User: The target is a CBS domain-containing protein from Sulfolobales.

Target sequence: MSFLYHIIGKSIYSLNLYYLFSYTMINMKEEFVKEYMKTRVITVGRNTMLKEVTRIMTDNNVGSVIVVDNGKPIGIITERDVVRAIGKGKSLDTIAEEIMTASLITIKEDSPITGALSLMRTYNIRHLPVIDYDGNLRGIISIRDIARAIDDILEG

Starting minibinder: MTEREKIAKKAREKLEKALENANSDEAFEAYKEVMRELLLNAPDEDEQFIAFDIMENDLPEVYQEYLEKQ

The predicted pose of the binder on its target:
């Protein structure tokens, strides 16, 4: 590759790669979590027993619930967490706080969806509880919701 | 071959074929369409997660190769 072609070719590649990625990311940055989140979040209290957690999950046809205390999300319980708890011999009287994933990664409702995707990839998770500035639970956003946002952008 | 590798190979091959005789506008539309298909045809959230990774790390390489041929 000649010196001139290398400089021009590299610049062309950088601009086009930047354009394709930036077009998608720029449009995603103007789409906010609150626009795509689900606002009906199925929750349980910290002292809700596992038996009741599973009944709530079944009755509401959900694969996870957010554990709340005084309106604030403190953890998440997924179907995988339930299976793990039973597999380890936990009784149905075990409380939500004891089986939940407590290192909860959250996002603000006025954050761009690119921020949600970044957190999901960084922490290898598929769902984020959405909070307001006071830390109160406002909704939940999933990677499927982000995919829907991308589809909306790419159609336009 | 891992699931990620299988999905990536299929997506790369589809984009490569769509780019074979594409002009710049056609190439951009082909890229967008492959991204949409990768995300929307993912059967579950784990595959959607993989799809986002492929969009960011694999598909740009294919497009770069197309640009080298222009």
């Amino acid at each position: 590759m000649s010196f001139l072609y290398h400089i021009i070719g590299k610049s062309i590649y950088s601009l086009n790669l930047y354009y394709l990625f930036s077009y998608t990311m720029i449009n995603m940055k103007e789409e906010f979590v609150k626009e795509y989140m689900k606002t009906r979040v199925i929750t349980v209290g910290r002292n809700t027993m596992l038996k009741e957690v599973t009944r709530i999950m079944t009755d509401n046809n959900v694969g996870s619930v957010i554990v709340v205390d005084n309106g604030k999300p403190i953890g998440i319980i997924t179907e995988r967490d339930v299976v793990r708890a039973i597999g380890k011999g936990k009784s149905l009287d075990t409380i939500a706080e004891e089986i939940m994933t407590a290192s909860l990664i959250t996002i603000k409702e006025d954050s761009p969806i690119t921020g949600a995707l970044s957190l999901m990839r960084t922490y290898n998770i598929r769902h984020l509880p959405v909070i307001d500035y006071d830390g109160n639970l406002r909704g939940i956003i999933s990677i499927r919701d982000i995919a829907r946002a991308i589809d909306d952008i790419l159609e336009g | 071959m891992t699931e990620r590798e299988k999905i990536a190979k299929k997506a790369r091959e589809k984009l490569e074929k769509a780019l074979e005789n594409a002009n710049s506008d056609e190439a951009f539309e082909a890229y967008k369409e492959v991204m949409r298909e990768l995300l929307l045809n993912a059967p579950d959230e784990d595959e959607q997660f993989i799809a986002f990774d492929i969009m960011e790390n694999d598909l740009p390489e294919v497009y770069q190769e197309y640009l080298e041929k222009q």

Reply: Every structure and binding effect discussed here comes from computation rather than measurement.

User: The first candidate mutates the binder's leucine 39 to tryptophan. What happens?

Reply: Leu39, in the second helix, rests against the target's Ile150. The candidate scores below the starting design, which stays. No reliable binding arrangement emerges, perhaps because the indole is too bulky here.

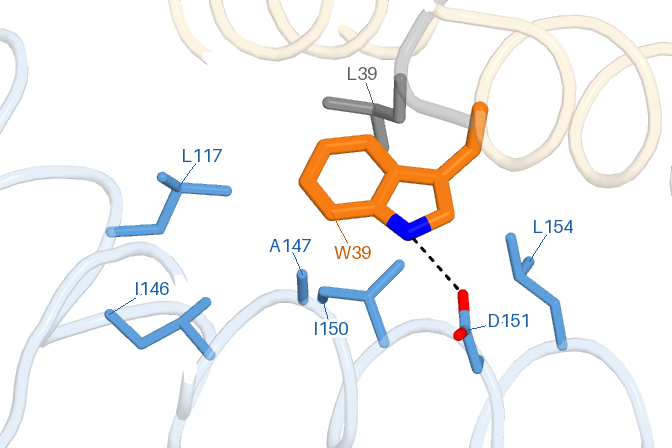
Leucine 39 to tryptophan near the target's Ile150 and Asp151, with the old side chain gray, the new one orange and target residues blue. The close-ups each come from a single predicted structure, whose polar contacts are dashed; only those that persist from model to model count as bonds in the text.

User: What about glutamine 48 to glutamate?

Reply: Gln48, in the binder's third helix, lies against the target's Arg144. The candidate scores about level with the start and is not kept. Glu48 forms a salt bridge with Arg144 and touches Ala147, but the binder's Arg36 loses its bridge to the target's Glu155, possibly cancelling the gain.

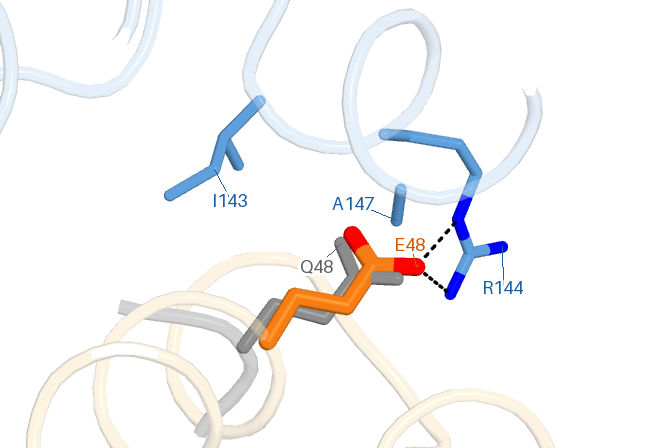
Glutamine 48 to glutamate, with the target's Ile143, Arg144 and Ala147.

User: And glutamate 68 to serine?

Reply: Glu68, near the binder's end, touches the target's Tyr13. The result is essentially a tie, so the start remains. Ser68 makes no lasting contact and the binder's Gln64 also leaves Tyr13, suggesting that these contacts contribute little.

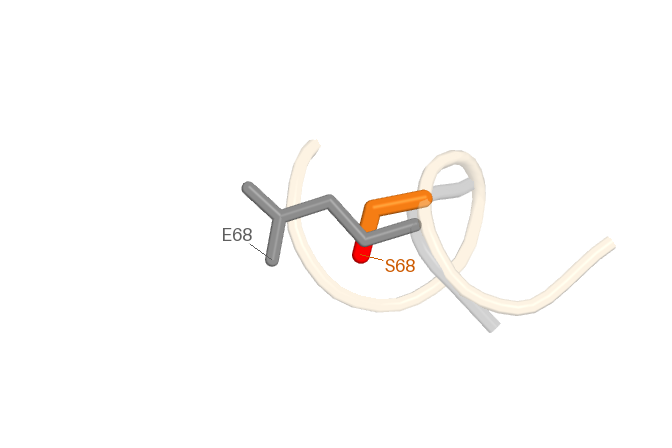
Glutamate 68 to serine, with the old binder overlaid on the new pose and no target residue close enough to draw.

User: How does glutamate 56 to methionine fare?

Reply: Glu56, in the third helix, contacts the target's Phe21 and forms a salt bridge with Arg121. This candidate scores above the start and becomes the best design so far. Met56 touches both residues without the bridge, so a nonpolar chain probably suits the aromatic ring and the arginine's carbon stem. The binder's Gln48 and the backbone of Ala42 and Pro43 also gain hydrogen bonds to the target's Arg144.

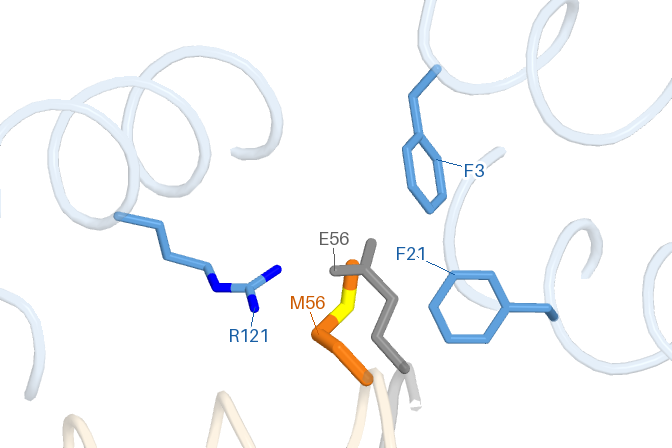
Glutamate 56 to methionine, with the target's Phe3, Phe21 and Arg121.

User: What does tyrosine 31 to isoleucine do?

Reply: Tyr31, in the second helix, leans on the target's Leu20. The candidate scores far below the best design so far and is dropped. Its placement on the target becomes uncertain; a shorter, branched chain may fail to fill the ring's space.

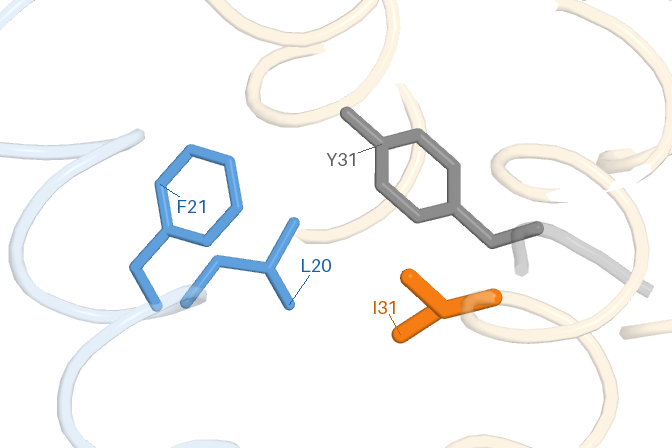
Tyrosine 31 to isoleucine, with the target's Leu20 and Phe21.

User: Next come glutamate 45 to aspartate and glutamine 48 to threonine.

Reply: Glu45 touches the target's Arg126 and Ile143 and hydrogen-bonds to His127, while Gln48 touches Ile143 and Ala147 and hydrogen-bonds to Arg144. The pair scores above the best design so far, and both mutations carry forward. Asp45 keeps those partners and adds Arg144; Thr48 lies against Ile143 and Arg144. Shorter polar chains may fit this basic patch more snugly, though neither can be credited alone.

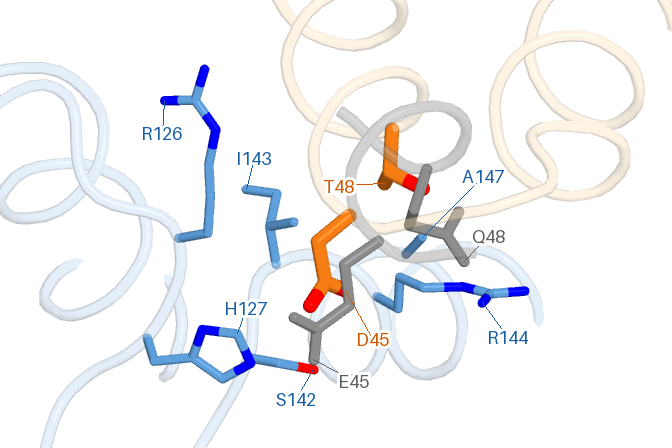
Glutamate 45 to aspartate and glutamine 48 to threonine, with the target's Arg126, His127, Ile143 and Arg144.

User: What about proline 60 to threonine with glutamine 64 to tyrosine?

Reply: In the third helix, Pro60 meets the target's Phe21, and Gln64 only grazes Ser11 and Tyr13. Together they score far below the best design so far and are discarded. The prediction gives no dependable complex, so contacts cannot show which mutation is responsible.

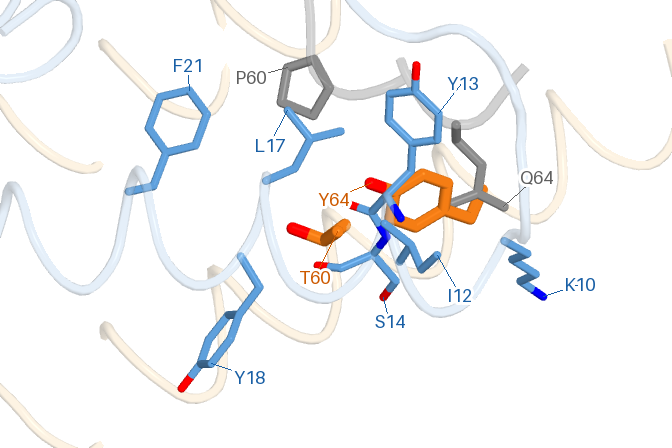
Proline 60 to threonine and glutamine 64 to tyrosine, with the target's Tyr13, Leu17 and Phe21.

User: And proline 43 to lysine with phenylalanine 49 to methionine?

Reply: Pro43, in a loop, hydrogen-bonds through its backbone to the target's Arg144, and Phe49 lies against Arg121, Asn124 and Arg126. The candidate scores above the best design so far and replaces it. Lys43 keeps the backbone bond, while Met49 trades Asn124 for Met120 and Ile143. The binder repositions, and its Phe28 and Tyr31 lose target contacts. Flexible methionine may reach the nonpolar surface more easily, but its effect is not isolated.

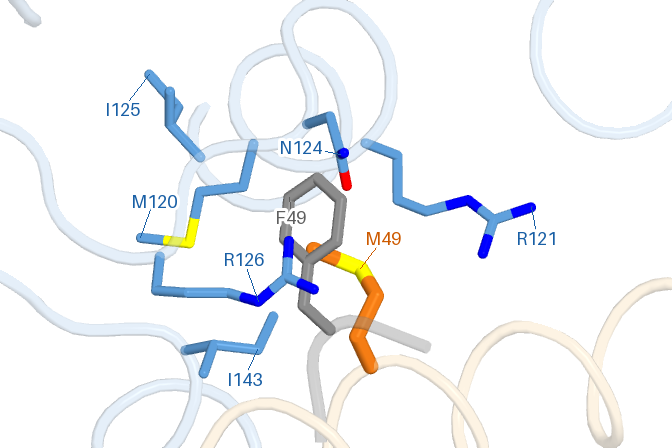
Phenylalanine 49 to methionine, with the target's Met120, Arg121, Arg126 and Ile143.

User: How about methionine 56 to leucine?

Reply: Met56 now touches the target's Phe21, Leu117 and Arg121. Leucine scores about the same, so methionine stays. Leu56 contacts Leu17 and Arg121, suggesting that this site accepts more than one nonpolar shape.

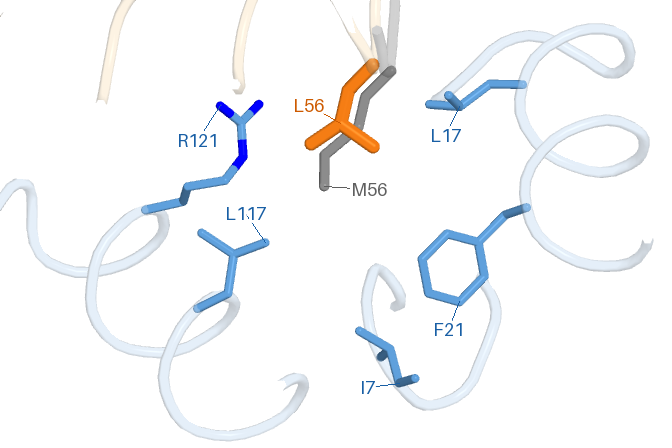
Methionine 56 to leucine, with the target's Leu17, Phe21, Leu117 and Arg121.

User: What follows from asparagine 57 to serine plus leucine 67 to glutamate?

Reply: Asn57 brushes the target's Arg121, and Leu67 has no consistent partner. This pair scores below the best design so far and is set aside. Ser57 loses touch, Glu67 hydrogen-bonds to the target's Ser14, and the binder's Met56 leaves Leu117. With the second helix also gaining contacts, the decline has no clear explanation.

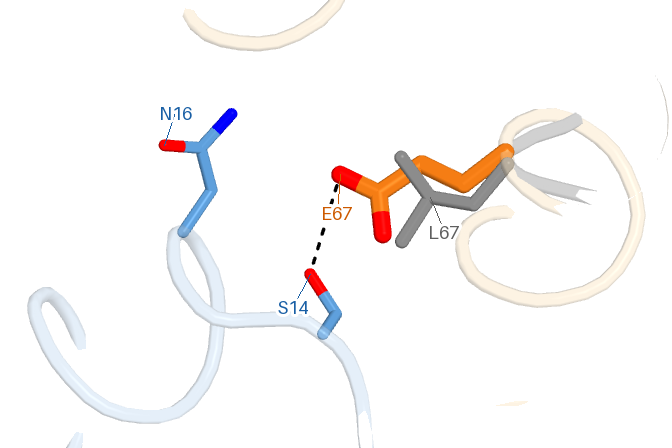
Leucine 67 to glutamate, with the old binder overlaid on the new pose, near the target's Ser14 and Asn16.

User: And tyrosine 63 to leucine with leucine 67 to isoleucine?

Reply: Tyr63 rests on the target's Leu20, while Leu67 still lacks a regular contact. The candidate scores roughly even with the best design so far, which stands. The binder settles differently, with Leu63 just reaching the target's Leu17 and Ile67 meeting Tyr13 and Leu17. Gains and losses may balance.

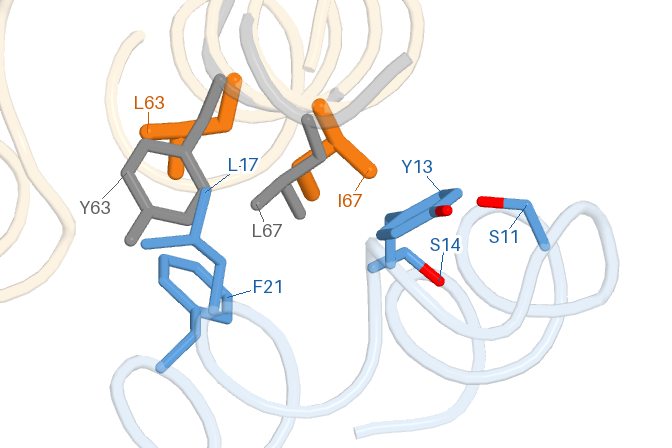
Tyrosine 63 to leucine and leucine 67 to isoleucine, with the old binder overlaid on the new pose, near the target's Tyr13 and Leu17.

User: What about phenylalanine 28 to threonine?

Reply: Phe28, in the second helix, has no persistent target contact at this stage. The candidate scores much the same and is not adopted. Thr28 finds no partner either, which probably explains the indifference.

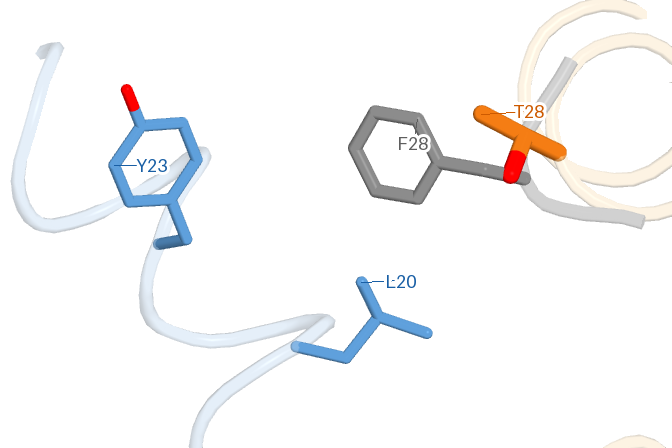
Phenylalanine 28 to threonine, with the target's Leu20 and Tyr23.

User: How do leucine 39 to serine and leucine 67 to tyrosine fare?

Reply: Leu39 covers the target's Ala147 and Ile150, and Leu67 remains unengaged. The candidate scores far below the best design so far, so neither is kept. Ser39 loses Ile150 and hardly reaches Ala147, while Tyr67 finds the target's Tyr13. Lost nonpolar packing at 39 is a plausible cause, though the mutations come together.

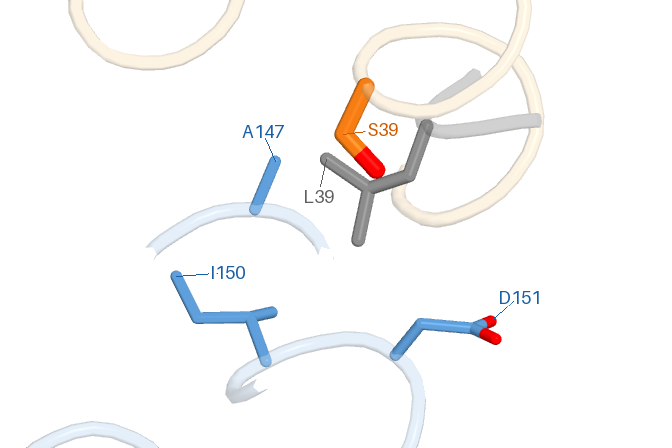
Leucine 39 to serine, with the target's Ala147, Ile150 and Asp151.

User: And aspartate 45 to asparagine with phenylalanine 52 to valine?

Reply: Asp45 touches the target's Arg126, Ile143 and Arg144. Phe52, in the third helix, nestles among Leu117, Ile143, Ile146, Ala147 and Ile150. The pair scores below the best design so far and is dropped. Asn45 keeps those neighbors and hydrogen-bonds to His127, but Val52 retains only Leu117. Valine probably underfills the pocket, although losing the charge at 45 could also matter.

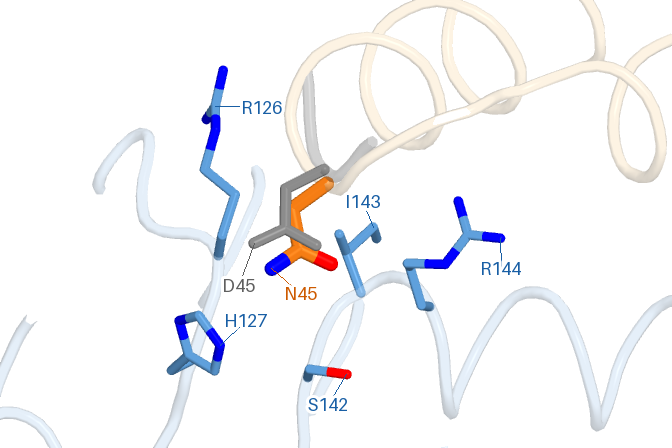
Aspartate 45 to asparagine, with the target's Arg126, His127, Ile143 and Arg144.

User: What does proline 60 to isoleucine do?

Reply: Pro60 currently touches the target's Leu17. The candidate scores on a par with the best design so far, and proline stays. Ile60 spreads across Leu17, Leu20 and Phe21, while the binder's Met56 exchanges Leu117 for Tyr18. Broader contact here brings no evident predicted gain.

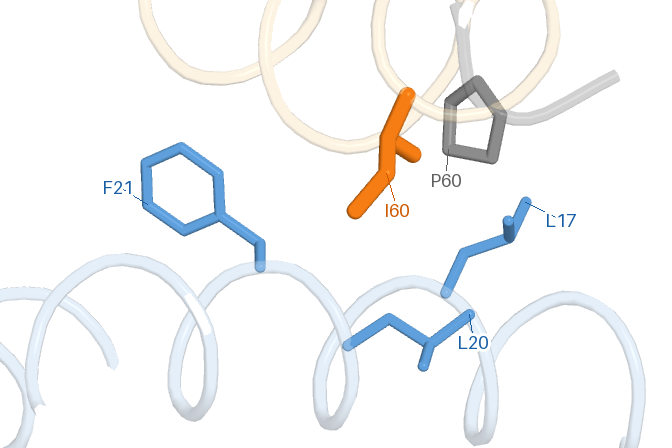
Proline 60 to isoleucine, with the target's Leu17, Leu20 and Phe21.

User: What about leucine 39 to phenylalanine?

Reply: Leu39 still sits against the target's Ala147 and Ile150. Phenylalanine scores below it, so leucine remains. Phe39 reaches the same residues, but the binder moves, with Arg36 leaving the target's Glu155 and Met56 leaving Phe21. As with tryptophan, the ring may be too large.

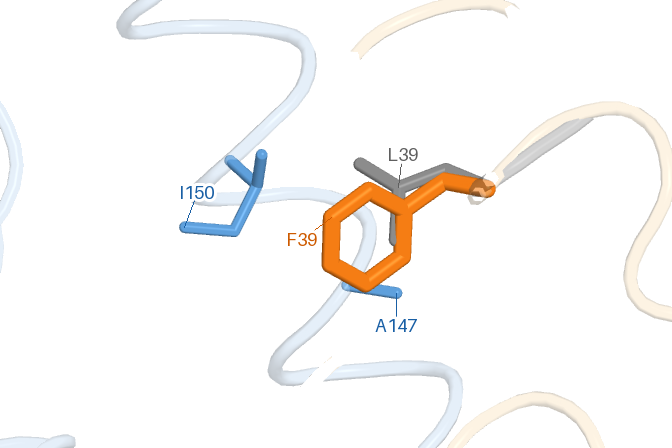
Leucine 39 to phenylalanine, with the old binder overlaid on the new pose, near the target's Ala147 and Ile150.

User: And tyrosine 31 to phenylalanine?

Reply: Tyr31 has no stable target partner in the best design so far. The candidate scores about equally, and tyrosine is retained. Phe31 touches the target's Leu20 and Phe21. Given the isoleucine result on an earlier design, the ring seems to matter more than the hydroxyl.

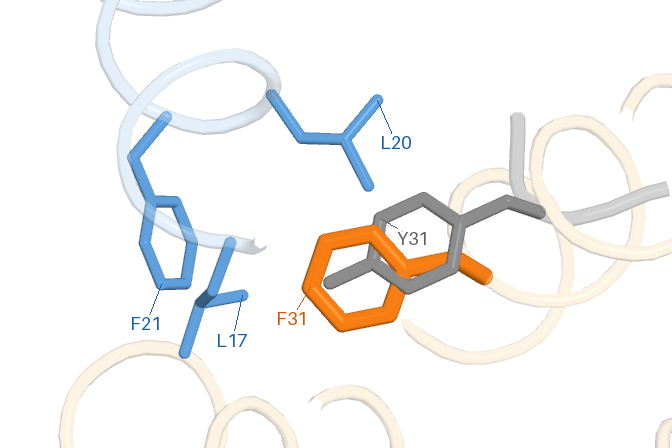
Tyrosine 31 to phenylalanine, with the target's Leu17, Leu20 and Phe21.

User: How about aspartate 46 to glutamate with methionine 56 to isoleucine?

Reply: Asp46 forms a salt bridge with the target's Arg126, and Met56 touches Phe21, Leu117 and Arg121. The candidate scores above the best design so far and takes its place. Glu46 preserves the bridge, Ile56 contacts Leu17, Tyr18, Phe21 and Arg121, and the binder's Thr48 gains a hydrogen bond to the target's Arg144. Isoleucine may fit the nonpolar patch better, but the credit cannot be divided.

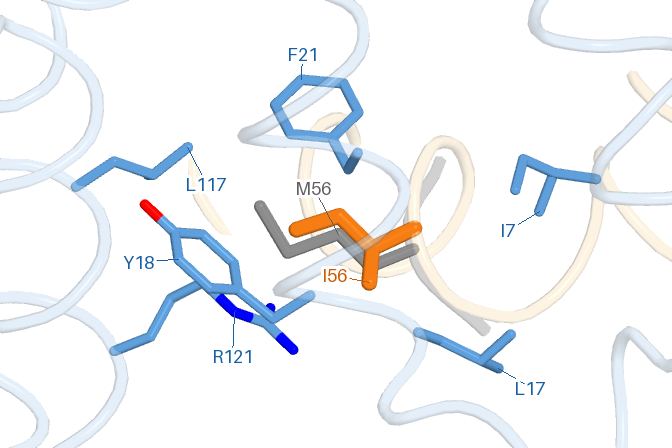
Methionine 56 to isoleucine, with the target's Leu17, Tyr18, Phe21 and Arg121.

User: And lysine 43 to leucine?

Reply: Lys43 hydrogen-bonds to the target's Arg144 through its backbone. The candidate scores about the same, so lysine stays. Leu43 makes the same bond, as proline did, suggesting that the side chain matters little.

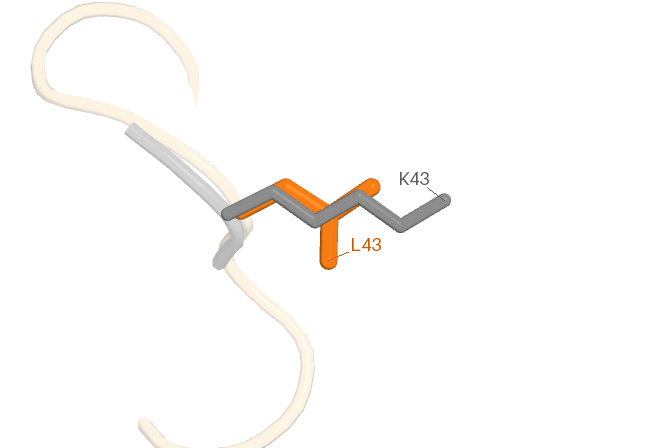
Lysine 43 to leucine, with no target residue close enough to draw.

User: Which design is best overall?

Reply: The one carrying Lys43, Asp45, Glu46, Thr48, Met49 and Ile56. It scores far above the start, and its interface is predicted with confidence.

Final sequence: MTEREKIAKKAREKLEKALENANSDEAFEAYKEVMRELLLNAKDDEETMIAFDIMINDLPEVYQEYLEKQ

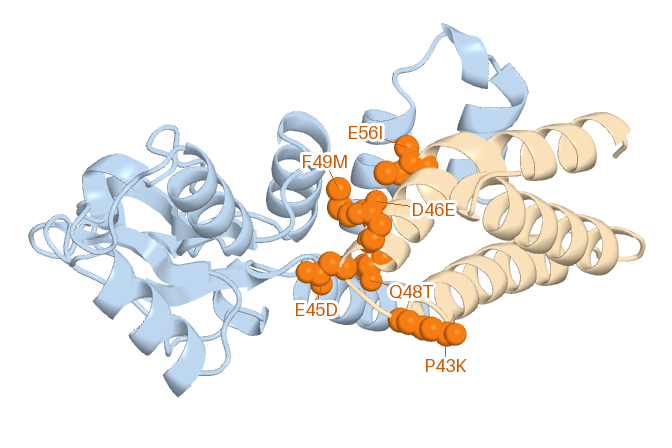
The whole final complex, with the target pale blue, the binder pale orange and side chains that differ from the start as orange spheres.

User: What does this target want from a binder?

Reply: The predictions favor a well-fitted nonpolar center. That means a large residue like the binder's Phe52 among the target's Leu117, Ile143, Ile146 and Ile150, leucine at binder position 39 against Ile150, and a nonpolar chain at 56 near the target's Phe21. Methionine suits position 49, although it appears only in a paired mutation, and position 31 seems to prefer an aromatic ring.

Around that center, the best design pairs the binder's Glu46, Asp53 and Arg36 with the target's Arg126, Arg121 and Asp151, respectively. It has short polar chains at 45 and 48, and its loop backbone at 42 and 43 hydrogen-bonds to the target's Arg144.

The predictions argue against aromatic rings at binder position 39, isoleucine at 31, and threonine at 60 combined with tyrosine at 64. Shrinking 39 or 52 also looks unfavorable, on evidence from paired mutations. An added salt bridge or wider contact does not by itself improve predicted binding.